A binder for this site on Hsc66, an Hsp70-family chaperone from Pseudomonadota, faces a mixed chemical problem. Helices and strands expose leucine, valine and alanine, which are most easily buried against nonpolar side chains, yet among them stand lysines and arginines that need water or a polar partner. Here the partner is a 92-residue minibinder. All structures and outcomes below are computed, with effects on binding inferred from modelled complexes and never measured.

Target sequence: MALLQISEPGLSAAPHQRRLAAGIDLGTTNSLVATVRSGQAETLPDRQGRYLLPSVVNYQPSGLSVGYDARQNAALDPVNTISSVKRMMGRSLVDIQTRYPHLPYQLQASENGLPMIQTAGGLLNPVRVSADILKALAARATEALAATSTAW

Starting binder: QDDDDDWTTFFFMDEDDNGNLLQLFLMKSDKHIDVVVFPGDDVVLIVEVDDDDLADFDKRGLTVDFDGETFTVKNIDELADVALEYAKKKLQ

Predicted structure:
């Protein structure tokens, strides 16, 4: 498990202070989110009590799904179900195709040689796919922080 | 395989002038900084910053380009501030 990075309100001279939210580990296979309570990181579960979120997103014209829901439909929709996007982060399309020659996705290069993924939900880069996973985990953190504030 | 690139993700929350939640994700590796800000359900800004010498960020600063507008920042907090302010302007 990668070390979680949790942002704290800093002594920055910035015009505003951001609230402490959570640390997110975007893993190749699974991702997770944790908050700090009483000086210790606490991993947060989904509504089914599962702590890990598969690093998978399924894209459709009507919307997207993330995690187990996306993975469950991967066999039926492999072109639009993006798994393990971390492998594509910071790499050129040529490098990805050399390292992973059998990916089911429709890949094309951007003007700068970076990978773009054509899906039924649109043309995406790996940063957007990663952000969709992160947004799902941020929703867990937002709910957990609101519940903690309510109880206190 | 070389699937284990070390990426650190910073998650920040802020509010726009109307009290709507803004979510910023700053994903950093040794070679890249990517910044994504979510206002509601839309992605407003994706910025990829490629700096092979990010270890000297706090000494040399970093120049980023948001849709043709450039900013020079000295650290991660400044980058987050600039990205959030840019996103707030774009949503107005």
């Amino acid at each position: 498990m990668a070390l979680l990075q949790i942002s704290e309100p800093g002594l920055s001279a910035a015009p505003h202070q951001r609230r402490l939210a959570a640390g997110i580990d975007l893993g190749t296979t699974n991702s997770l989110v944790a908050t700090v309570r009483s000086g210790q990181a606490e991993t947060l579960p989904d509504r089914q009590g599962r702590y890990l979120l598969p690093s998978v997103v399924n894209y459709q014209p009507s919307g997207l799904s993330v995690g187990y829901d996306a993975r469950q439909n991967a066999a039926l929709d492999p072109v639009n179900t993006i798994s393990s996007v971390k492998r594509m982060m910071g790499r050129s399309l040529v490098d990805i195709q050399t390292r992973y020659p059998h990916l089911p996705y429709q890949l094309q290069a951007s003007e700068n040689g970076l990978p773009m993924i054509q899906t039924a939900g649109g043309l995406l880069n790996p940063v957007r796919v990663s952000a969709d996973i992160l947004k799902a985990l941020a929703a867990r953190a937002t709910e957990a922080l609101a519940a903690t504030s309510t109880a206190w | 395989q070389d699937d284990d690139d070390d990426w650190t993700t910073f998650f920040f929350m802020d509010e726009d002038d109307n009290g709507n939640l803004l979510q910023l994700f700053l994903m950093k590796s040794d070679k890249h900084i990517d910044v994504v800000v979510f206002p509601g359900d839309d992605v407003v800004l994706i910025v990829e910053v490629d700096d092979d010498d990010l270890a000297d960020f706090d000494k040399r600063g970093l120049t980023v380009d948001f849709d043709g507008e450039t900013f020079t920042v000295k650290n991660i907090d400044e980058l987050a501030d600039v990205a959030l302010e840019y996103a707030k302007k774009k949503l107005q």

In the starting model, the binder's strands lay Phe11, Phe25, Met27 and Phe38 over a target surface that includes Ala131, Leu134 and Ala138, while an acidic loop near the binder's N-terminus faces target Arg87, Arg91 and Arg99. Each design is compared with the parent sequence, meaning the best one so far.

The first design, F10D/D41R, is computed to be unfavorable. Binder Phe10, on the first strand, only grazes target Gln5 in the parent, and loop residue Asp41 grazes target Lys135. The variant cannot be placed reliably. An arginine near Lys135 may be repelled, but the two substitutions cannot be separated.

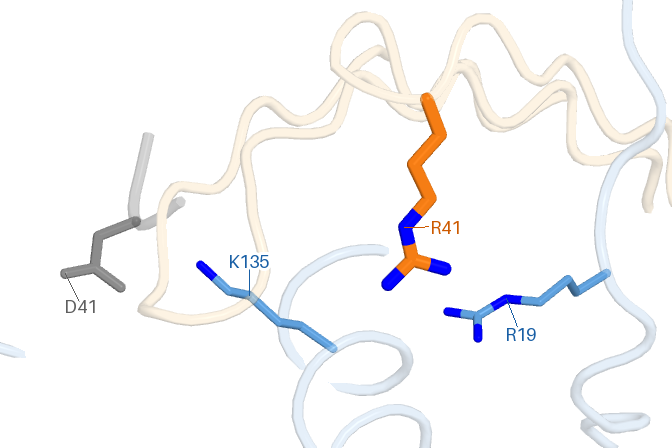
D41R laid onto the parent's pose near target Arg19 and Lys135, with the old side chain gray, the new one orange and target residues blue. Only one of the repeated predictions is pictured each time, with dashes for its possible hydrogen bonds; a bond that most other predictions lack is treated as absent in the text.

D5E/D34Y is computed to be neutral. On the binder's third strand, Tyr34 keeps the contact that aspartate makes with target Val127 and also reaches Met89. In the acidic loop, Glu5 gives up a salt bridge to target Arg91, which binder Asp4 takes over. The binder resettles and loses several nonpolar contacts, so gains and losses may cancel.

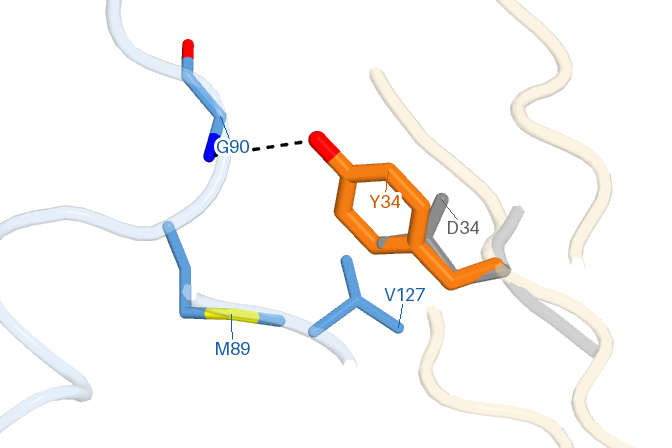
D34Y with target Met89, Gly90 and Val127.

For D5L/F25W, the computed effect is unfavorable, and no dependable complex emerges. Leucine cannot form binder Asp5's salt bridge with target Arg91. On the second strand, Phe25 already fits against target Ile24, Leu134 and Ala138, where tryptophan may be too bulky.

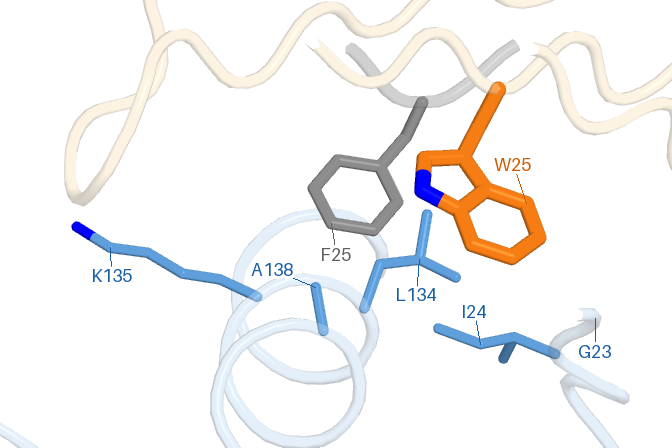
F25W with target Gly23, Ile24, Leu134, Lys135 and Ala138.

M13A/D34S/G40E makes no clear computed difference. Shortening binder Met13 on the first strand removes its contact with target Ala21, leaving a faint one with Ser7. Binder Ser34 still meets target Val127, and Glu40, in a loop, only brushes target Lys135. Neither Met13 nor Asp34 seems essential in this parent.

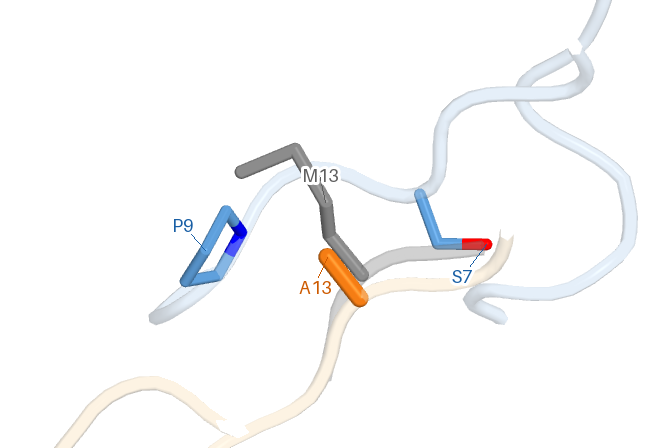
M13A near target Ser7 and Pro9, with the old binder laid onto the new pose.

F12D/D34Y is computed to be strongly favorable and becomes the parent sequence. Binder Tyr34 rests against target Met89, Gly90 and Val127 and hydrogen-bonds to the Gly90 backbone, using both its ring and its hydroxyl. On the first strand, Asp12 loses phenylalanine's contact with target Arg18, but in the adjusted pose binder Thr9 bonds to the backbone of target Ile24 and binder Phe11 finds target Leu20. Since D34Y is neutral alongside D5E, the gain cannot be assigned to tyrosine alone.

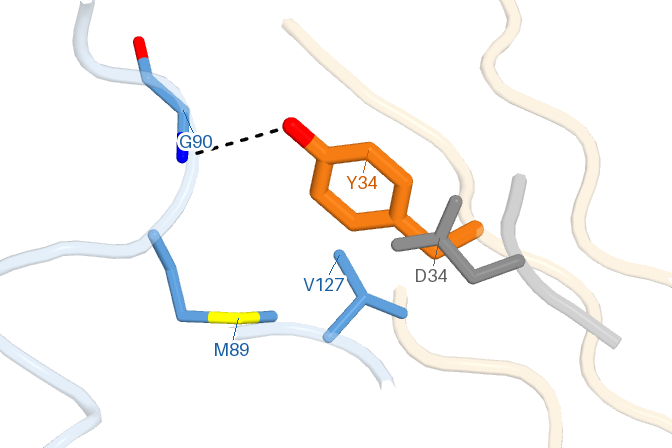
D34Y beside target Met89, Gly90 and Val127.

Next, W7Y/F10Y/E48A is computed to be favorable, and all three substitutions are carried forward. In the binder's N-terminal loop, Tyr7 preserves tryptophan's contacts with target Lys86 and Met89, so a smaller ring appears sufficient. Binder Tyr10 now lies against target Gln5, while loop position 48 stays off the interface. The added contact may help, though it explains little by itself.

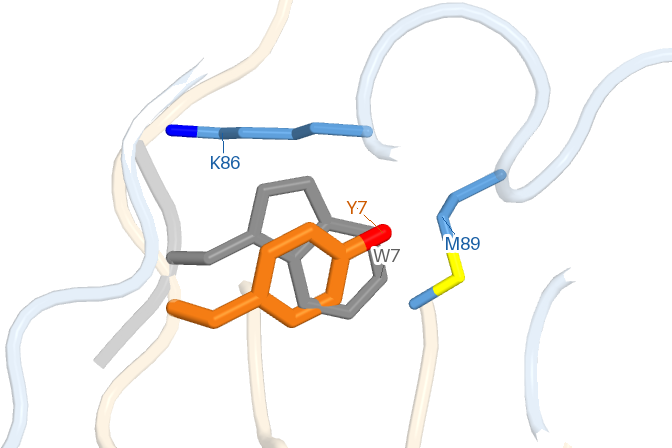
W7Y with target Lys86 and Met89.

D3W/I46V is computed to be strongly unfavorable. Binder Trp3 replaces a salt bridge to target Arg99 with a broad set of contacts, including Arg87, Arg91, Asp95 and Tyr100. On the fourth strand, Val46 still touches target Val127, while binder Asp41 loses a backbone hydrogen bond to target Arg128. The lost charge pairing may matter, and more contacts evidently need not mean better predicted binding.

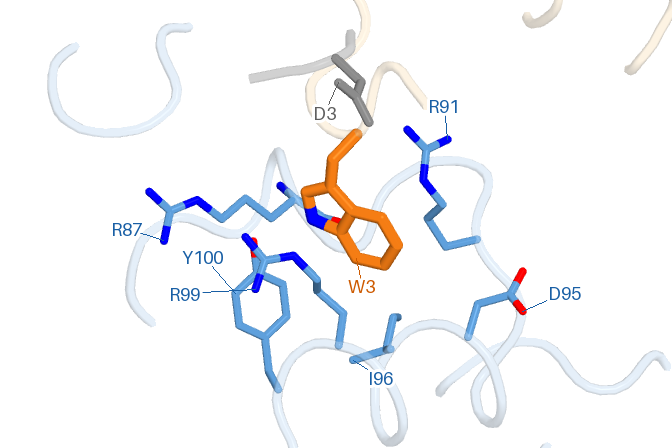
D3W among target Arg87, Arg91, Asp95, Ile96, Arg99 and Tyr100.

With Y7K/G40A/V43A, the computed result is very unfavorable, and the binder's placement becomes uncertain. All three are loop positions with partners in the parent: Tyr7 covers target Lys86 and Met89, Gly40 makes a backbone hydrogen bond to target Lys135, and Val43 touches target Arg128. Putting lysine beside Lys86 is one plausible cost, and trimming the valine is another.

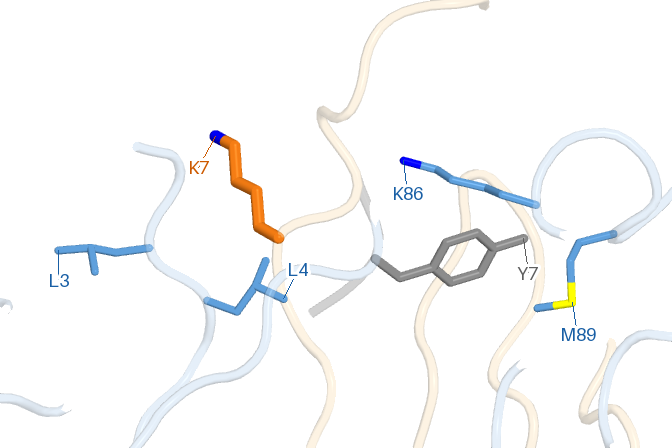
Y7K laid onto the parent's pose near target Leu3, Leu4, Lys86 and Met89.

D6S/M27F is also computed to be strongly unfavorable, again without a trustworthy pose. Serine removes the charge that pairs binder Asp6 with target Lys86. On the second strand, flexible Met27 fits against target Ser130 and Leu134, a space that may not accept a rigid ring.

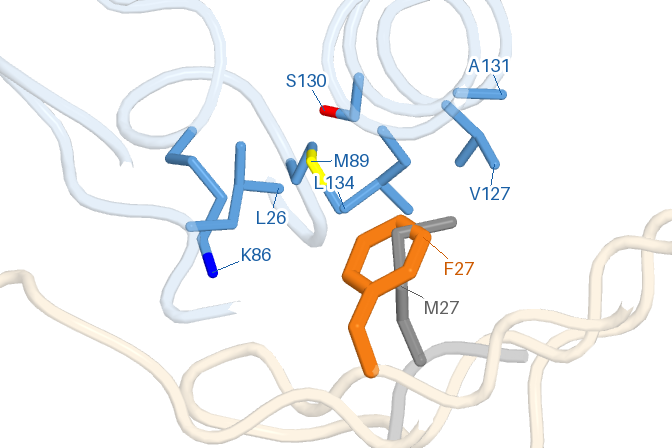
M27F with target Leu26, Lys86, Met89, Val127, Ser130, Ala131 and Leu134.

Q23E/I46T is computed to be favorable and gives the new parent sequence. On the binder's second strand, Gln23 only skims target Lys135, whereas the similarly sized Glu23 forms a salt bridge with it. Binder Thr46 lets go of target Val127. As the pose adjusts, binder Gly40 and Asp41 release Lys135 and binder Asp77 pairs with target Arg19. The new charge pairs plausibly outweigh the losses.

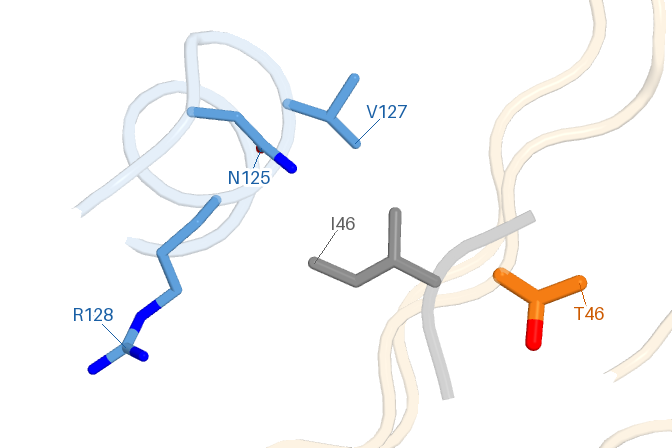
I46T near target Asn125, Val127 and Arg128.

The computed effect of D12F/D41N/T46M is unfavorable. In the current parent, binder Asp12 hydrogen-bonds to the backbone of target Arg18, which a phenylalanine side chain cannot do. Binder Met46 gains contacts with target Asn125, Val127 and Arg128, and Asn41 makes a backbone hydrogen bond to Arg128. These apparently fail to offset the loss of Asp12's bond and of the salt bridge between binder Asp6 and target Lys86.

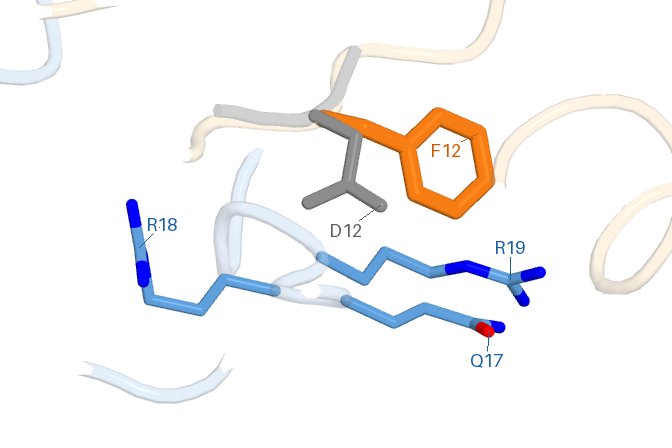
D12F near target Gln17, Arg18 and Arg19.

Y7F/D12Y is computed to be markedly unfavorable. Without its hydroxyl, binder residue 7 keeps target Met89 but loses Lys86. Binder Tyr12 leans on target Arg19 in place of bonding to the Arg18 backbone. Each substitution removes an interaction, and either could account for the decline.

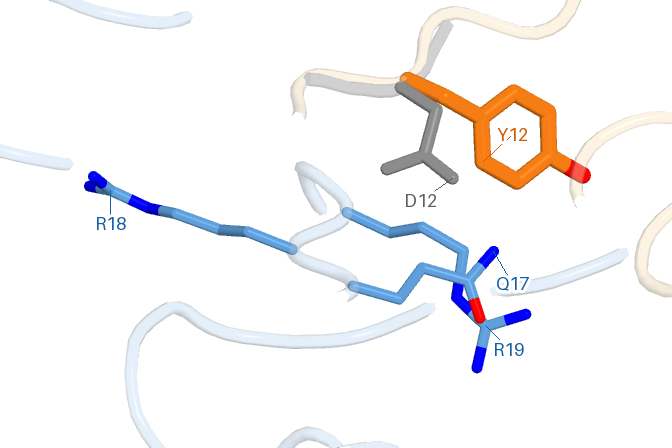
D12Y near target Gln17, Arg18 and Arg19.

D4E/D5E/D12F comes out unfavorable in the computation. Binder Glu4 keeps target Arg87 and adds a hydrogen bond to Thr28, while binder Glu5 makes only glancing contacts around target Lys86. Binder Phe12 again forfeits the bond to target Arg18. The loop's charge is unchanged, which makes position 12 a likely, though unproven, cause.

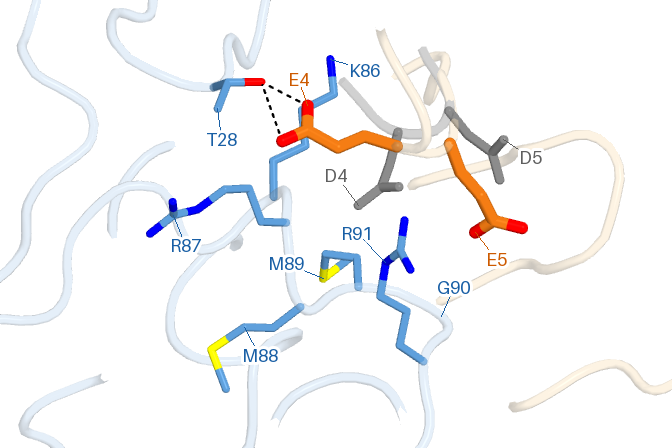
D4E and D5E with target Thr28, Lys86, Arg87, Met88, Met89, Gly90 and Arg91.

D5E/D12F/K89R is likewise computed to be unfavorable. Binder Glu5 remains peripheral, and position 89, on the binder's second helix, stays clear of the target. Phe12 finds no lasting partner, and binder Phe11 and Met27 slip off target Leu20 and Ser130. Every design that returns a ring to position 12 fares worse, suggesting that aspartate helps seat this strand.

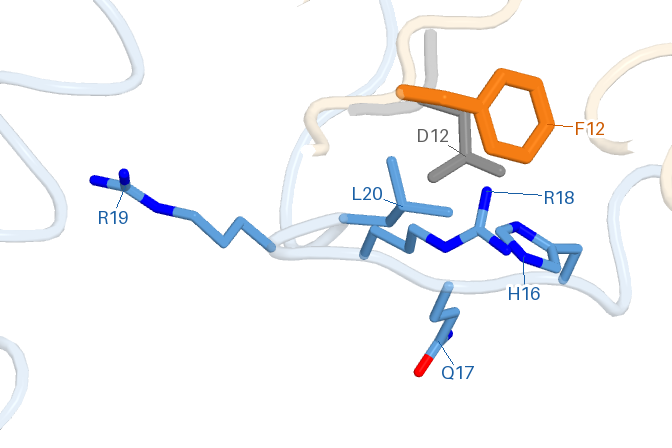
D12F near target His16, Gln17, Arg18, Arg19 and Leu20.

For T9V/E23R/D81E, the computed change is strongly unfavorable. Valine resembles binder Thr9 in shape and retains target Leu134, but has no hydroxyl to bond to the target Ile24 backbone. Binder Arg23 reverses the charge facing target Lys135, and the salt bridge disappears. Glu81, on the second helix, merely brushes target Pro15. Binder Asp6 and Asp12 lose their polar links too, so the damage seems to spread.

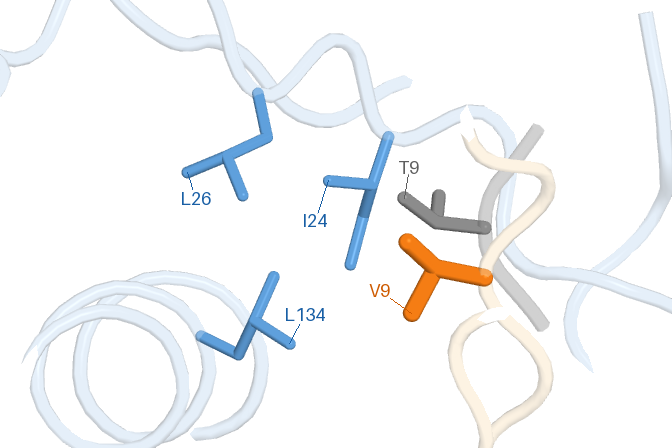
T9V with target Ile24, Leu26 and Leu134.

F38Y/L45V is computed to be about neutral. On the binder's third strand, Tyr38 keeps target Ala131 and Lys135, reaches Arg128 and hydrogen-bonds to Asp132. Binder position 45 has no target partner either way. The new bonds may only repay the cost of taking a hydroxyl out of water, and binder Asp12's bond to target Arg18 is lost.

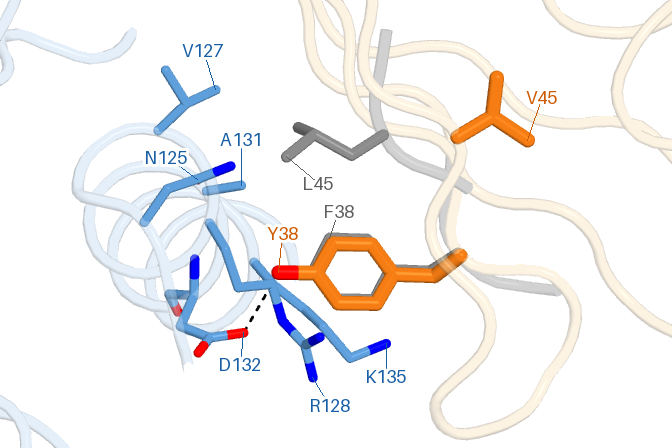
F38Y and L45V with target Asn125, Val127, Arg128, Ala131, Asp132 and Lys135.

D4Y/D77Y leaves computed binding essentially unchanged. Binder Tyr4 lies against target Arg87 as aspartate does, while Tyr77, on the second helix, abandons the salt bridge with target Arg19. That bridge seems dispensable. Binder Asp12's hydrogen bond disappears here as well, so this bond alone cannot explain the preference for aspartate.

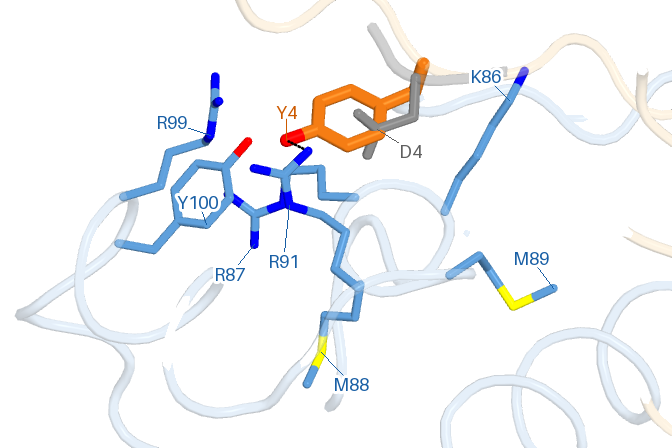
D4Y with target Lys86, Arg87, Met88, Met89, Arg91, Arg99 and Tyr100.

F25Y/Y34N/V47L is computed to be highly unfavorable. Binder Tyr25 keeps target Leu134, Lys135 and Ala138, but brings a hydroxyl to a largely nonpolar patch. Binder Asn34 retains only target Val127, losing Met89 and the bond to Gly90, and strand residue 47 stays off the interface. The salt bridges of binder Asp6 and Asp77 also break. Losing the ring at position 34 is a plausible cause, though it is not isolated.

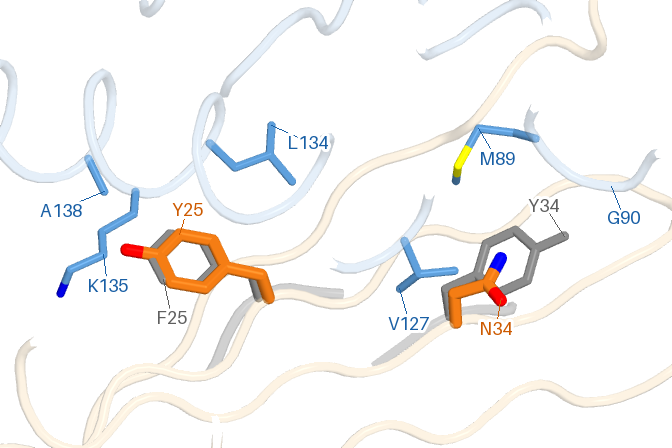
F25Y and Y34N with target Met89, Gly90, Val127, Leu134, Lys135 and Ala138.

The best design overall is the parent established by Q23E/I46T. It carries W7Y/F10Y/F12D/Q23E/D34Y/I46T/E48A, has a confidently modelled interface and is predicted to bind far better than the start.

Final binder: QDDDDDYTTYFDMDEDDNGNLLELFLMKSDKHIYVVVFPGDDVVLTVAVDDDDLADFDKRGLTVDFDGETFTVKNIDELADVALEYAKKKLQ

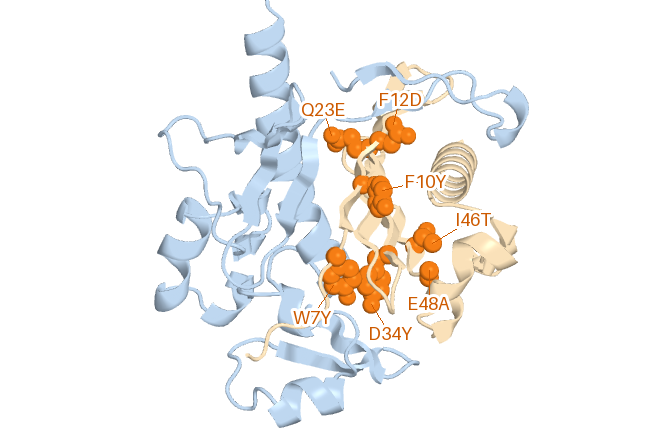
The final complex, with the target pale blue, the binder pale orange and side chains that differ from the start as orange spheres.

For this target, the predictions favor a nonpolar center with well-placed polar groups around it, although every preference is inferred from grouped substitutions. Binder Phe11, Phe25, Met27, Val36 and Phe38 cover target Leu20, Ala131, Leu134 and Ala138, with tyrosine tolerated at position 38. Tyrosines at binder positions 7 and 34 both meet target Met89, the latter also bonding to the Gly90 backbone. Binder Thr9 and Asp12 supply small polar side chains for the target backbone at Ile24 and Arg18, and acids at binder positions 6 and 23 pair with target Lys86 and Lys135.

The predictions argue against positive charges facing those lysines, rings at binder position 12, bulkier residues at 25 and 27, and removal of the hydroxyls at 7, 9 and 34. Extra contacts at the rim, as with binder Trp3 or Met46, bring no predicted benefit in the combinations tried.